# Reshaping a helical minibinder against a Bacillus ParB-like protein

The target is a ParB-like nuclease family protein from Bacillus, possibly a single domain of it.

Target sequence: MKGRLMTIRLKQIVPIYTESISETVKKRMVRCIRNGGNLSKYLVLEKDPNHKRYYLLSGYVAYEAYKEAGLSTVDCIIKPFSDRTEQMVQLLQNMFHDSRSDWMGKSVFISTLLDKGTSIKEIAKRVGVKAKDLERYLLHPEIP

Starting binder, 94 residues: MLTKKERKEIYEPGVKYFINYLKLLAELLSDDEKAVKKMKKLIKELKKAFKKYDEKKIEKLHNKIIKILKKNGIDFVIIFVDAIYKYVMKYLRA

Computed backbone of the complex, before any changes:
């Protein structure tokens, strides 16, 4: 994995979507943090090339736990900025492998990739699912 | 034209998702009290405009929100804000 470990201010972290998060898992993480423990996984961020901000690629439950625990900074793995298509594919990969992911977020990102010219077949291949699994999240083909 | 089912299952949840995302982004502006206050006010007005299906007012409010996000250097999220916006507006305009 190509990335650097850095301490980042939570205020500089920009989530790219919002969804339901397991309250049980989050509260367990908050308790761990408040008792002086460490979470086993780092947040994975991409640095904005033009601003001192970082886009949250992975670790959404932990991110919410850090915020609730009142931390101002956290150690994160920072990756260089890729491109918006690859970022959306990675987020879809995370969403499809997280049983708590909201269907609306999946629908929005699939639709956005299609609008940008990525075929449903290519999205399916890169995300690691079947094309019919993506088609569940397409709402209406008849939109002008 | 939206059916009752489409309003209930697509438009309303989509608007809720969009409004919640904007509220989250507003929290990220916390170091700029003027931007936070303006954003929160615009979000409240936008929520009301969605409830009234007021397309022209929705578009004006959306554009004002985009300007605030651009001024605060959140260029990448504007694609996602626009993606969600387009998604919701598809069903308003249908």
């Amino acid at each position: 994995m190509k990335g650097r470990l850095m301490t980042i201010r939570l205020k500089q972290i920009v989530p790219i979507y919002t969804e339901s998060i397991s309250e049980t898992v989050k509260k367990r993480m908050v308790r761990c943090i408040r008792n002086g423990g460490n979470l086993s996984k780092y947040l994975v961020l991409e640095k904005d090339p033009n601003h001192k901000r970082y886009y949250l690629l992975s670790g959404y439950v932990a991110y919410e736990a850090y915020k609730e625990a009142g931390l101002s900074t956290v150690d994160c793995i920072i990756k260089p900025f890729s491109d918006r298509t690859e970022q959306m594919v990675q987020l879809l990969q995370n969403m499809f492998h997280d049983s708590r992911s909201d269907w609306m977020g999946k629908s929005v990102f699939i639709s956005t990739l299609l609008d940008k010219g990525t075929s449903i077949k290519e999205i399916a291949k890169r995300v690691g699912v079947k094309a019919k699994d993506l088609e569940r999240y397409l709402l209406h083909p008849e939109i002008p | 034209m939206l059916t009752k089912k489409e309003r209930k299952e697509i438009y309303e949840p989509g608007v809720k998702y969009f409004i919640n995302y904007l509220k989250l982004l507003a929290e990220l502006l916390s170091d700029d009290e003027k931007a936070v206050k303006k954003m929160k006010k615009l979000i409240k007005e936008l929520k009301k405009a969605f409830k009234k299906y007021d397309e022209k007012k929705i578009e004006k409010l959306h554009n004002k929100i985009i300007k605030i996000l651009k001024k605060n250097g959140i260029d990448f999220v504007i694609i996602f804000v626009d993606a969600i916006y387009k998604y919701v507006m598809k069903y308003l305009r249908a």

The site ran from the target's Ile13–Ser20 loop and the strand bearing Tyr55, across the helices carrying Arg84 and Met104–Lys116, to the loop around His140. The binder met it mainly with its first and fourth helices. Every structure and outcome here reflects a prediction model's view of the interface, and none was measured in a laboratory. All replacements were in the binder, and each variant was made from, and compared with, the best design so far, the incumbent.

## Variant 1: E6Q + F76G

Binder Glu6 lay against target His140, and Phe76 against target Tyr55, Arg84 and Gln87. Replacing both was predicted to strengthen binding, and the variant became the incumbent. Gln6 only grazed target Glu142, while the Gly76 backbone hydrogen-bonded to Arg84. Losing the ring may have let the fourth helix settle closer, though removing a charge near Glu142 could also have contributed.

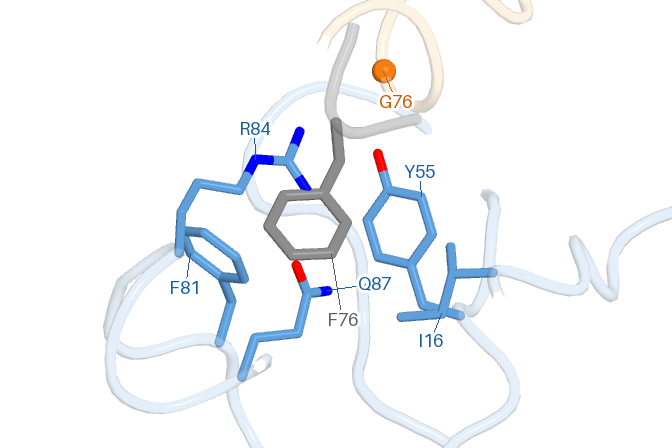
F76G with target Tyr55, Arg84 and Gln87, showing the old side chain in gray, the new in orange and target residues in blue. Here and below, any dashes link polar atoms that lie close in one sampled model; the text counts only contacts that most of the models share.

## Variant 2: I79E

Ile79, in the binder's fourth helix, rested on target Arg84. Glutamate here was expected to enhance affinity and was carried forward. It kept that packing and formed salt bridges with target Arg84 and Lys116. This lone replacement suggests that an acid suited the basic patch better than a hydrocarbon.

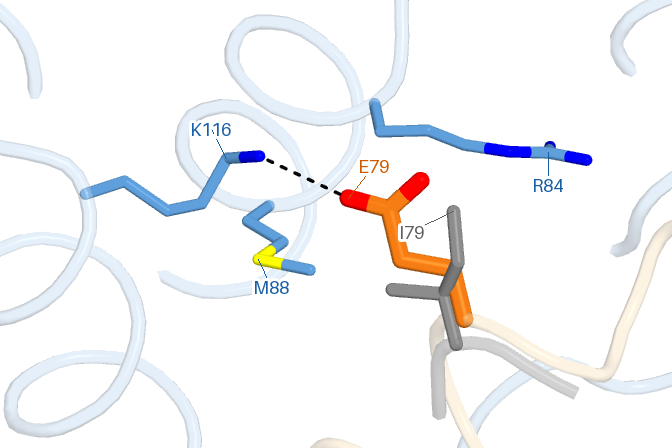
I79E with target Arg84, Met88 and Lys116.

## Variant 3: L24Q + L28V + E59K

In the binder's first helix, Leu24 touched target Pro15 and Tyr60, and Leu28 touched target Val14; Glu59 had no lasting contact. The combination was predicted to be harmless but no improvement, so the incumbent stayed. Gln24 hydrogen-bonded to target Thr18, Val28 reached Val14 and Pro15, and Lys59 remained uninvolved. Gains and losses may have balanced.

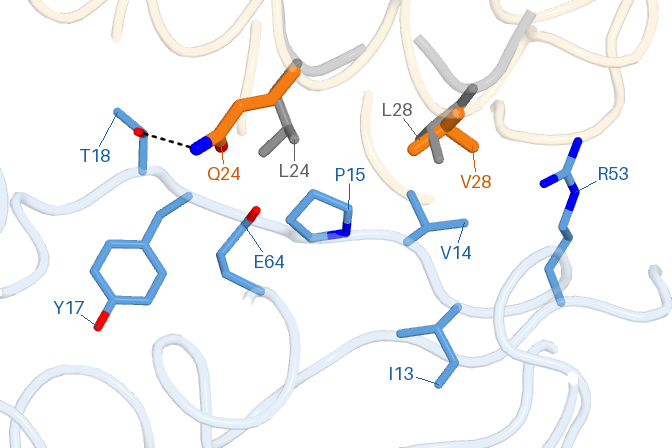
L24Q + L28V with target Val14, Pro15 and Thr18.

## Variant 4: N20K + F80N + I84P

Binder Asn20 had no steady partner, Phe80 lay among target Ile16, Arg84, Gln87, Met88 and Phe109, and Ile84 skimmed target Val108. The variant was expected to be a stronger binder and took over as incumbent. Lys20 met target Thr18 and hydrogen-bonded to the Glu19 backbone, Asn80 bonded to the Ile16 backbone, and Pro84 settled on Val108. Pairing with the loop's backbone may have outweighed the lost aromatic packing, but no single replacement could be credited.

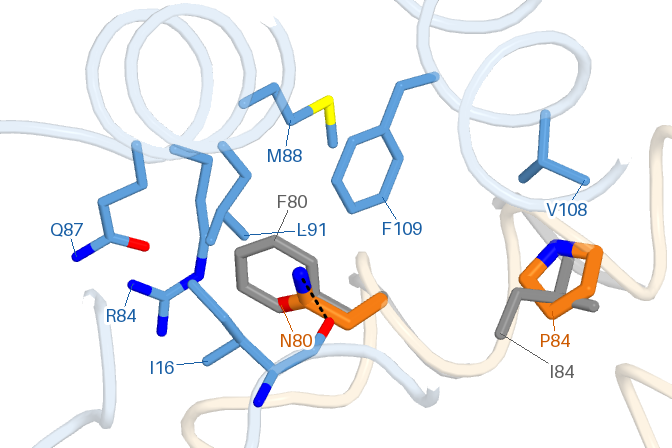
F80N + I84P with target Ile16, Met88, Val108 and Phe109.

## Variant 5: L24Q + G76Q

Binder Leu24 sat on target Pro15, and the Gly76 backbone bonded to target Arg84. These replacements were predicted to weaken binding greatly and were dropped. Gln24 again found Thr18, while Gln76 kept the backbone bond and pressed against target Asp48 and Tyr55. Since L24Q had been tolerated in variant 3, renewed bulk at position 76 was the likelier problem.

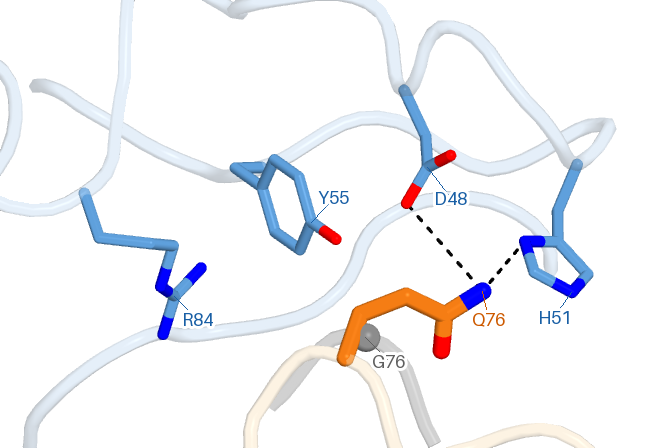
G76Q with target Asp48, Tyr55 and Arg84.

## Variant 6: Q6E + Y17F + P84F

Binder Gln6 brushed target His140, Tyr17 covered target Thr18, Met104, Gly105 and Val108, and Pro84 also touched Val108. This set was expected to hurt, and the incumbent stood. Glu6 sat beside the like charge of target Glu142, and Phe17 kept most of the tyrosine's packing. Phe84 reached target Tyr17, Val108 and Phe109, while binder Asn80 lost its packing on Ile16. Repulsion or crowding could each have been responsible.

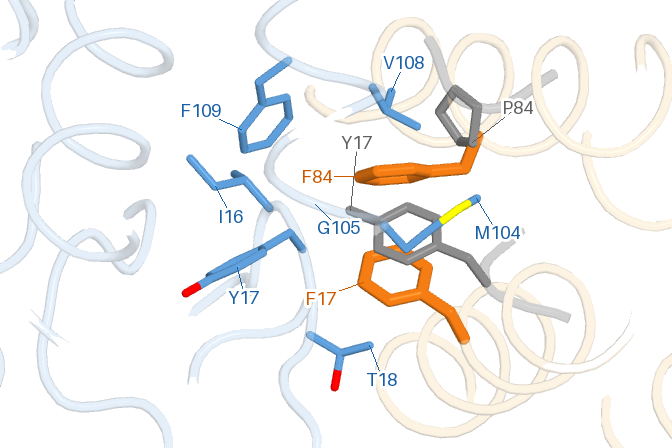
Y17F + P84F with target Tyr17, Met104, Val108 and Phe109.

## Variant 7: P13E + L24Q

Binder Pro13 made only glancing contact with target Met104, and Leu24 lay on target Pro15. The pair was predicted to be helpful, giving a new incumbent. Glu13 remained peripheral, and Gln24 packed against and hydrogen-bonded to Thr18. That bond had also formed in variants 3 and 5 without a gain, so removing a proline from the first helix may have mattered, which the contacts would not show.

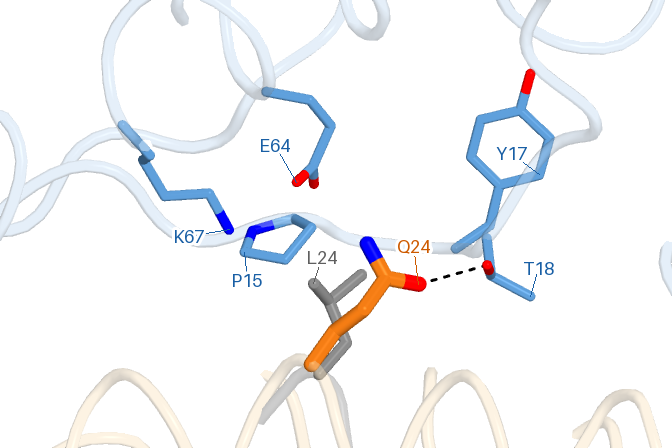
L24Q with target Pro15, Tyr17 and Thr18.

## Variant 8: G14A + Y21L + L28V

Binder Gly14 grazed target Met104, and Leu28 touched target Val14. Binder Tyr21 lay along the target's Pro15–Thr18 stretch and hydrogen-bonded to the Pro15 backbone. Predicted affinity was essentially unchanged, and the variant was set aside. Ala14 packed on Met104 and Val28 held Val14. Leu21 lost Pro15 but still covered target Ile16 and Tyr17, and its backbone bonded to Thr18. Leucine may have filled enough of the space, or the alanine may have offset a loss.

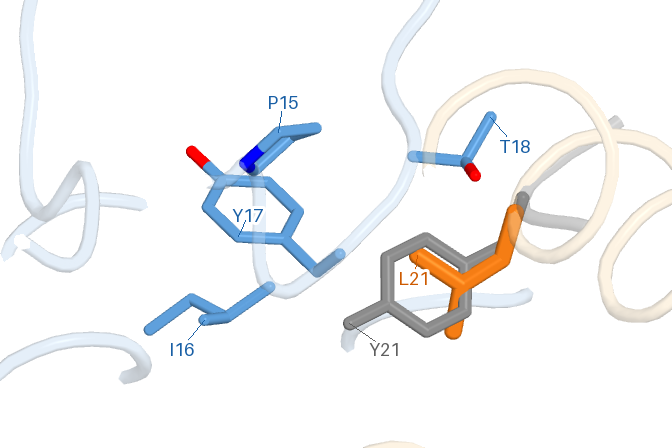
Y21L with target Pro15, Ile16, Tyr17 and Thr18.

## Variant 9: Y21S + L28M

Binder Tyr21 spanned target Pro15–Thr18, with Leu28 farther along on target Val14. The result was expected to be a much weaker binder and was discarded. Met28 retained Val14, but Ser21 scarcely reached Thr18, and binder Lys20 lost its bond to the Glu19 backbone. Serine was probably too small to cover the loop, although the methionine may have shared the blame.

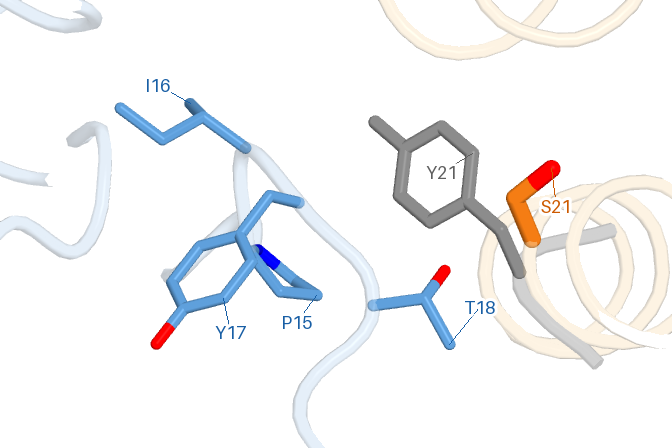
Y21S with target Pro15, Ile16, Tyr17 and Thr18.

## Variant 10: L29I

Leu29, in a binder loop, made no persistent contact with the target. Isoleucine was expected neither to help nor to hurt, leaving the incumbent in place. It found no steady partner either, and although contacts shifted elsewhere, this side chain seemed to matter little to the interface.

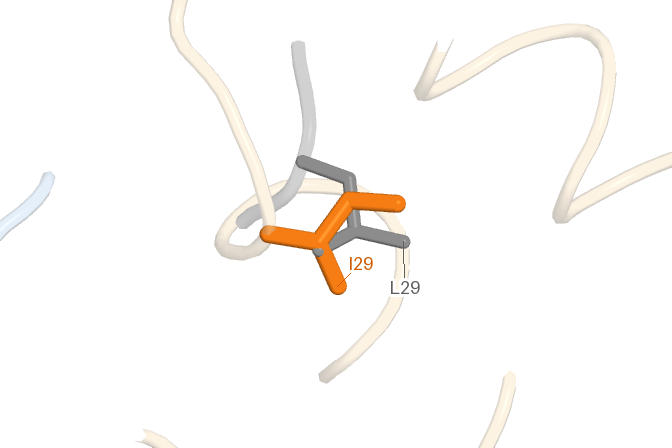
L29I, with no target residue near enough to be drawn.

## Variant 11: L25P + Y87Q

Binder Leu25 lightly touched target Val14 and Pro15. Binder Tyr87 lay across target Met104, Ser107, Val108, Ser111 and Leu139, hydrogen-bonding to Ser107. Changing both was predicted to be severely harmful, and neither was kept. The binder could no longer be placed with confidence, so no new contacts could be read. Proline might have disrupted the first helix, and glutamine might have left the tyrosine's broad footprint uncovered.

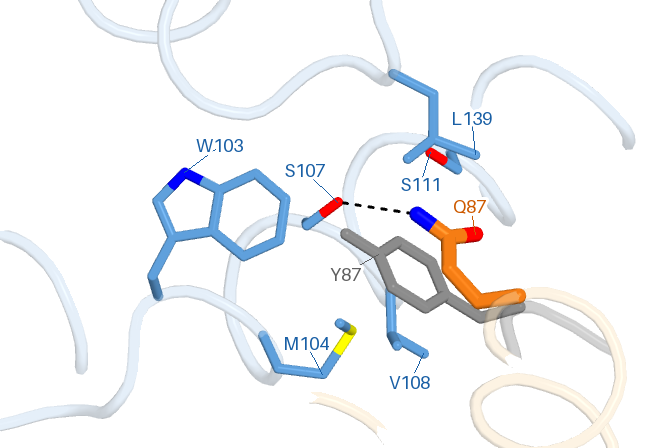
Y87Q with target Met104, Ser107, Val108, Ser111 and Leu139.

## Variant 12: Y17M + L28F + D31Y

Binder Tyr17 packed against target Thr18, Met104, Gly105 and Val108, Leu28 touched target Val14, and Asp31 formed a salt bridge with target Lys11. These replacements were expected to reduce affinity sharply and went no further. Met17 gained target Tyr17 but lost Thr18 and Gly105, Phe28 spread over Ile13–Pro15, and Tyr31 traded the salt bridge for a hydrogen bond to Arg53. The missing ring, the added bulk and the lost charge were all plausible causes.

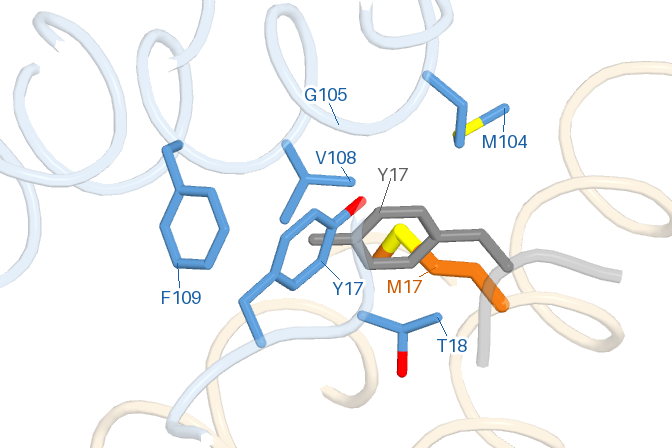
Y17M with target Tyr17, Thr18, Met104, Gly105 and Val108.

## Variant 13: Y21L + L28V + N80D

Binder Tyr21 and Leu28 lay along the target's Val14–Thr18 stretch, while Asn80 hydrogen-bonded to target Arg84 and the Ile16 backbone. The variant was predicted to weaken binding and was not adopted. Leu21 covered target Ile16 and Tyr17, and Val28 touched Val14 and Pro15. Asp80 gained a salt bridge to Arg84 but lost the backbone bond, perhaps because aspartate lacks the amide's hydrogen-bond donor. Comparison with variant 8 pointed to N80D, although G14A was also absent here.

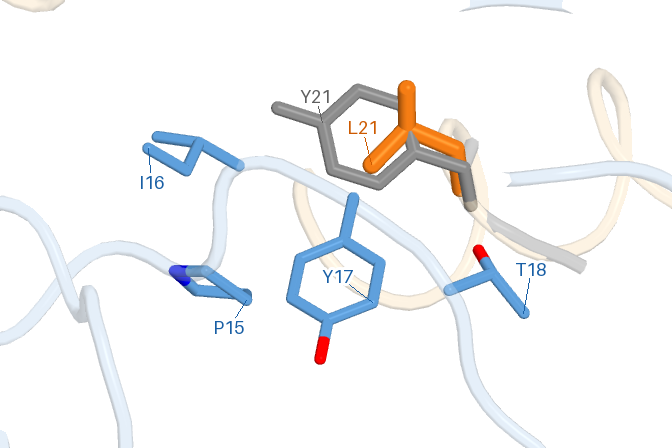
Y21L with the target's Pro15–Thr18 stretch.

## Variant 14: Y17F + K90R

Binder Tyr17 sat on target Thr18, Met104, Gly105 and Val108, while Lys90 hydrogen-bonded to target Ser111 and paired with Asp115. Predicted binding stayed about level, so the incumbent was retained. Phe17 kept its neighbours apart from Val108, and Arg90 preserved the salt bridge while exchanging Ser111 for Leu139. The ring and the positive charge apparently sufficed, which also made Y17F a less likely culprit in variant 6.

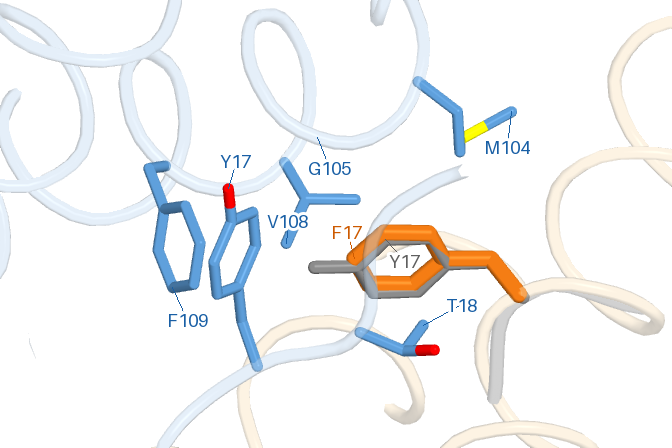
Y17F with target Thr18, Met104, Gly105 and Val108.

## Variant 15: M1S + L2E + L28V

At the binder's N terminus, Met1 touched target Pro144 and Leu2 brushed target His140; Leu28 rested on target Val14. This combination was expected to enhance affinity and became the incumbent. Ser1 and Glu2 made no steady contact, but binder Thr3 now met target His140 and Glu142, and Gln6 hydrogen-bonded to His140. Val28 kept Val14, and its backbone bonded to target Arg53. As earlier variants with L28V had brought no gain, a reseated N terminus was a plausible explanation.

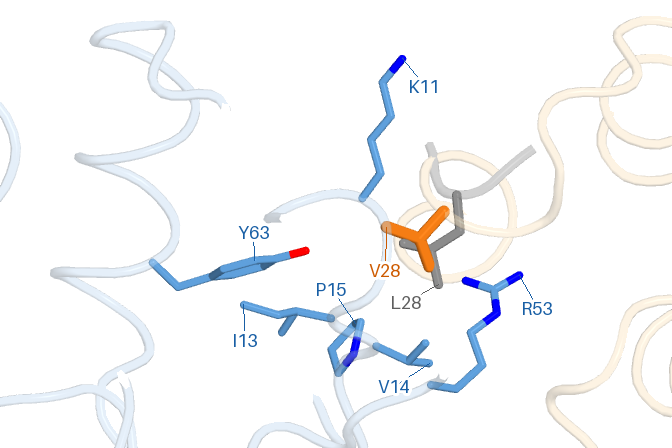
L28V with target Val14, Pro15 and Arg53.

## Variant 16: Y21V + Q24I + G73N

Binder Tyr21 lay along target Pro15–Thr18, bonding to the Pro15 and Ile16 backbones. Gln24 hydrogen-bonded to target Thr18, and Gly73 skimmed target Asp48, His51, Arg53 and Tyr55. A far weaker binder was predicted, and the incumbent remained. Val21 hardly reached target Tyr17 and Thr18, Ile24 offered only packing on Pro15 and Thr18, and Asn73 leaned on His51. As with serine, a short side chain at position 21 probably left the loop poorly held, though the other replacements may have contributed.

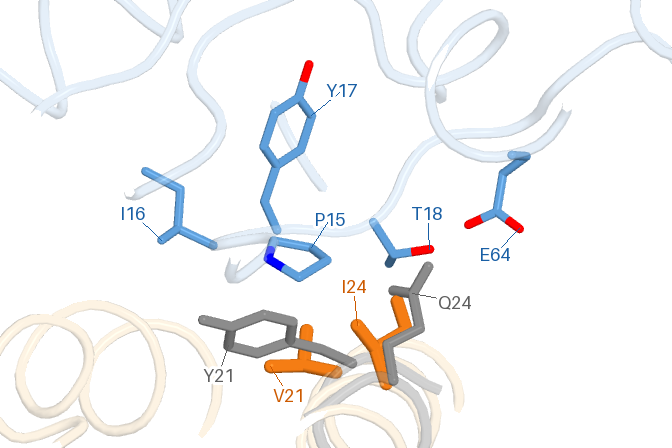
Y21V + Q24I with target Pro15, Ile16, Tyr17 and Thr18.

## What the target wants from a binder

The best design was variant 15, carrying M1S + L2E + E6Q + P13E + N20K + L24Q + L28V + F76G + I79E + F80N + I84P. It was predicted to bind far more strongly than the starting design, with a confidently modelled interface.

Final binder: SETKKQRKEIYEEGVKYFIKYLKQLAEVLSDDEKAVKKMKKLIKELKKAFKKYDEKKIEKLHNKIIKILKKNGIDGVIENVDAPYKYVMKYLRA

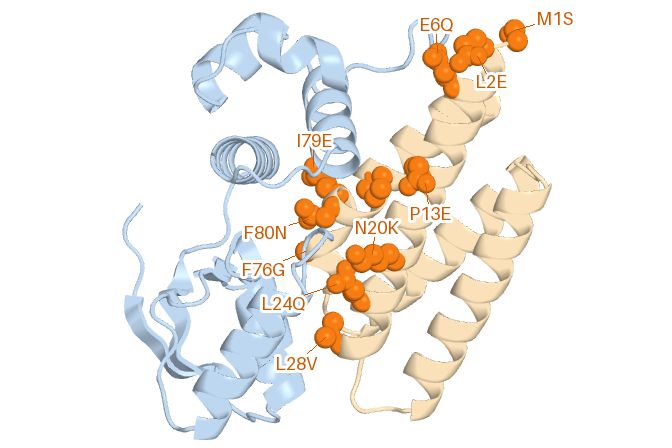
The whole final complex, with the target in pale blue, the binder in pale orange and side chains that differ from the start as orange spheres.

Along the binder's first helix, the predictions favored a large side chain at position 21 to cover target Pro15–Thr18. Tyrosine also bonded to the loop's backbone, and leucine was tolerated in one setting. They favored an aromatic ring at 17 against target Met104 and Gly105, glutamine at 24 beside Thr18, and valine or leucine at 28 on Val14. Near target His140 and Glu142, the better designs had neutral glutamine at 6.

Along the fourth helix, the clearest preference was glutamate at 79, facing target Arg84 and Lys116. The predictions also favored glycine at 76, asparagine at 80 by the Ile16 backbone, and compact proline at 84 on Val108, with lysine or arginine at 90 opposite Asp115. Binder Tyr87, on the target's Met104–Ser111 helix, and Tyr91, on its His140 loop, held broad contacts worth preserving, although Tyr91 was never varied.

The features to avoid were those of the designs predicted to bind more weakly: short side chains at 21, methionine at 17, larger residues at 28, 76 or 84, acids at 6 or 80, and proline at 25 combined with loss of Tyr87. All came with other replacements, so each remains an inference.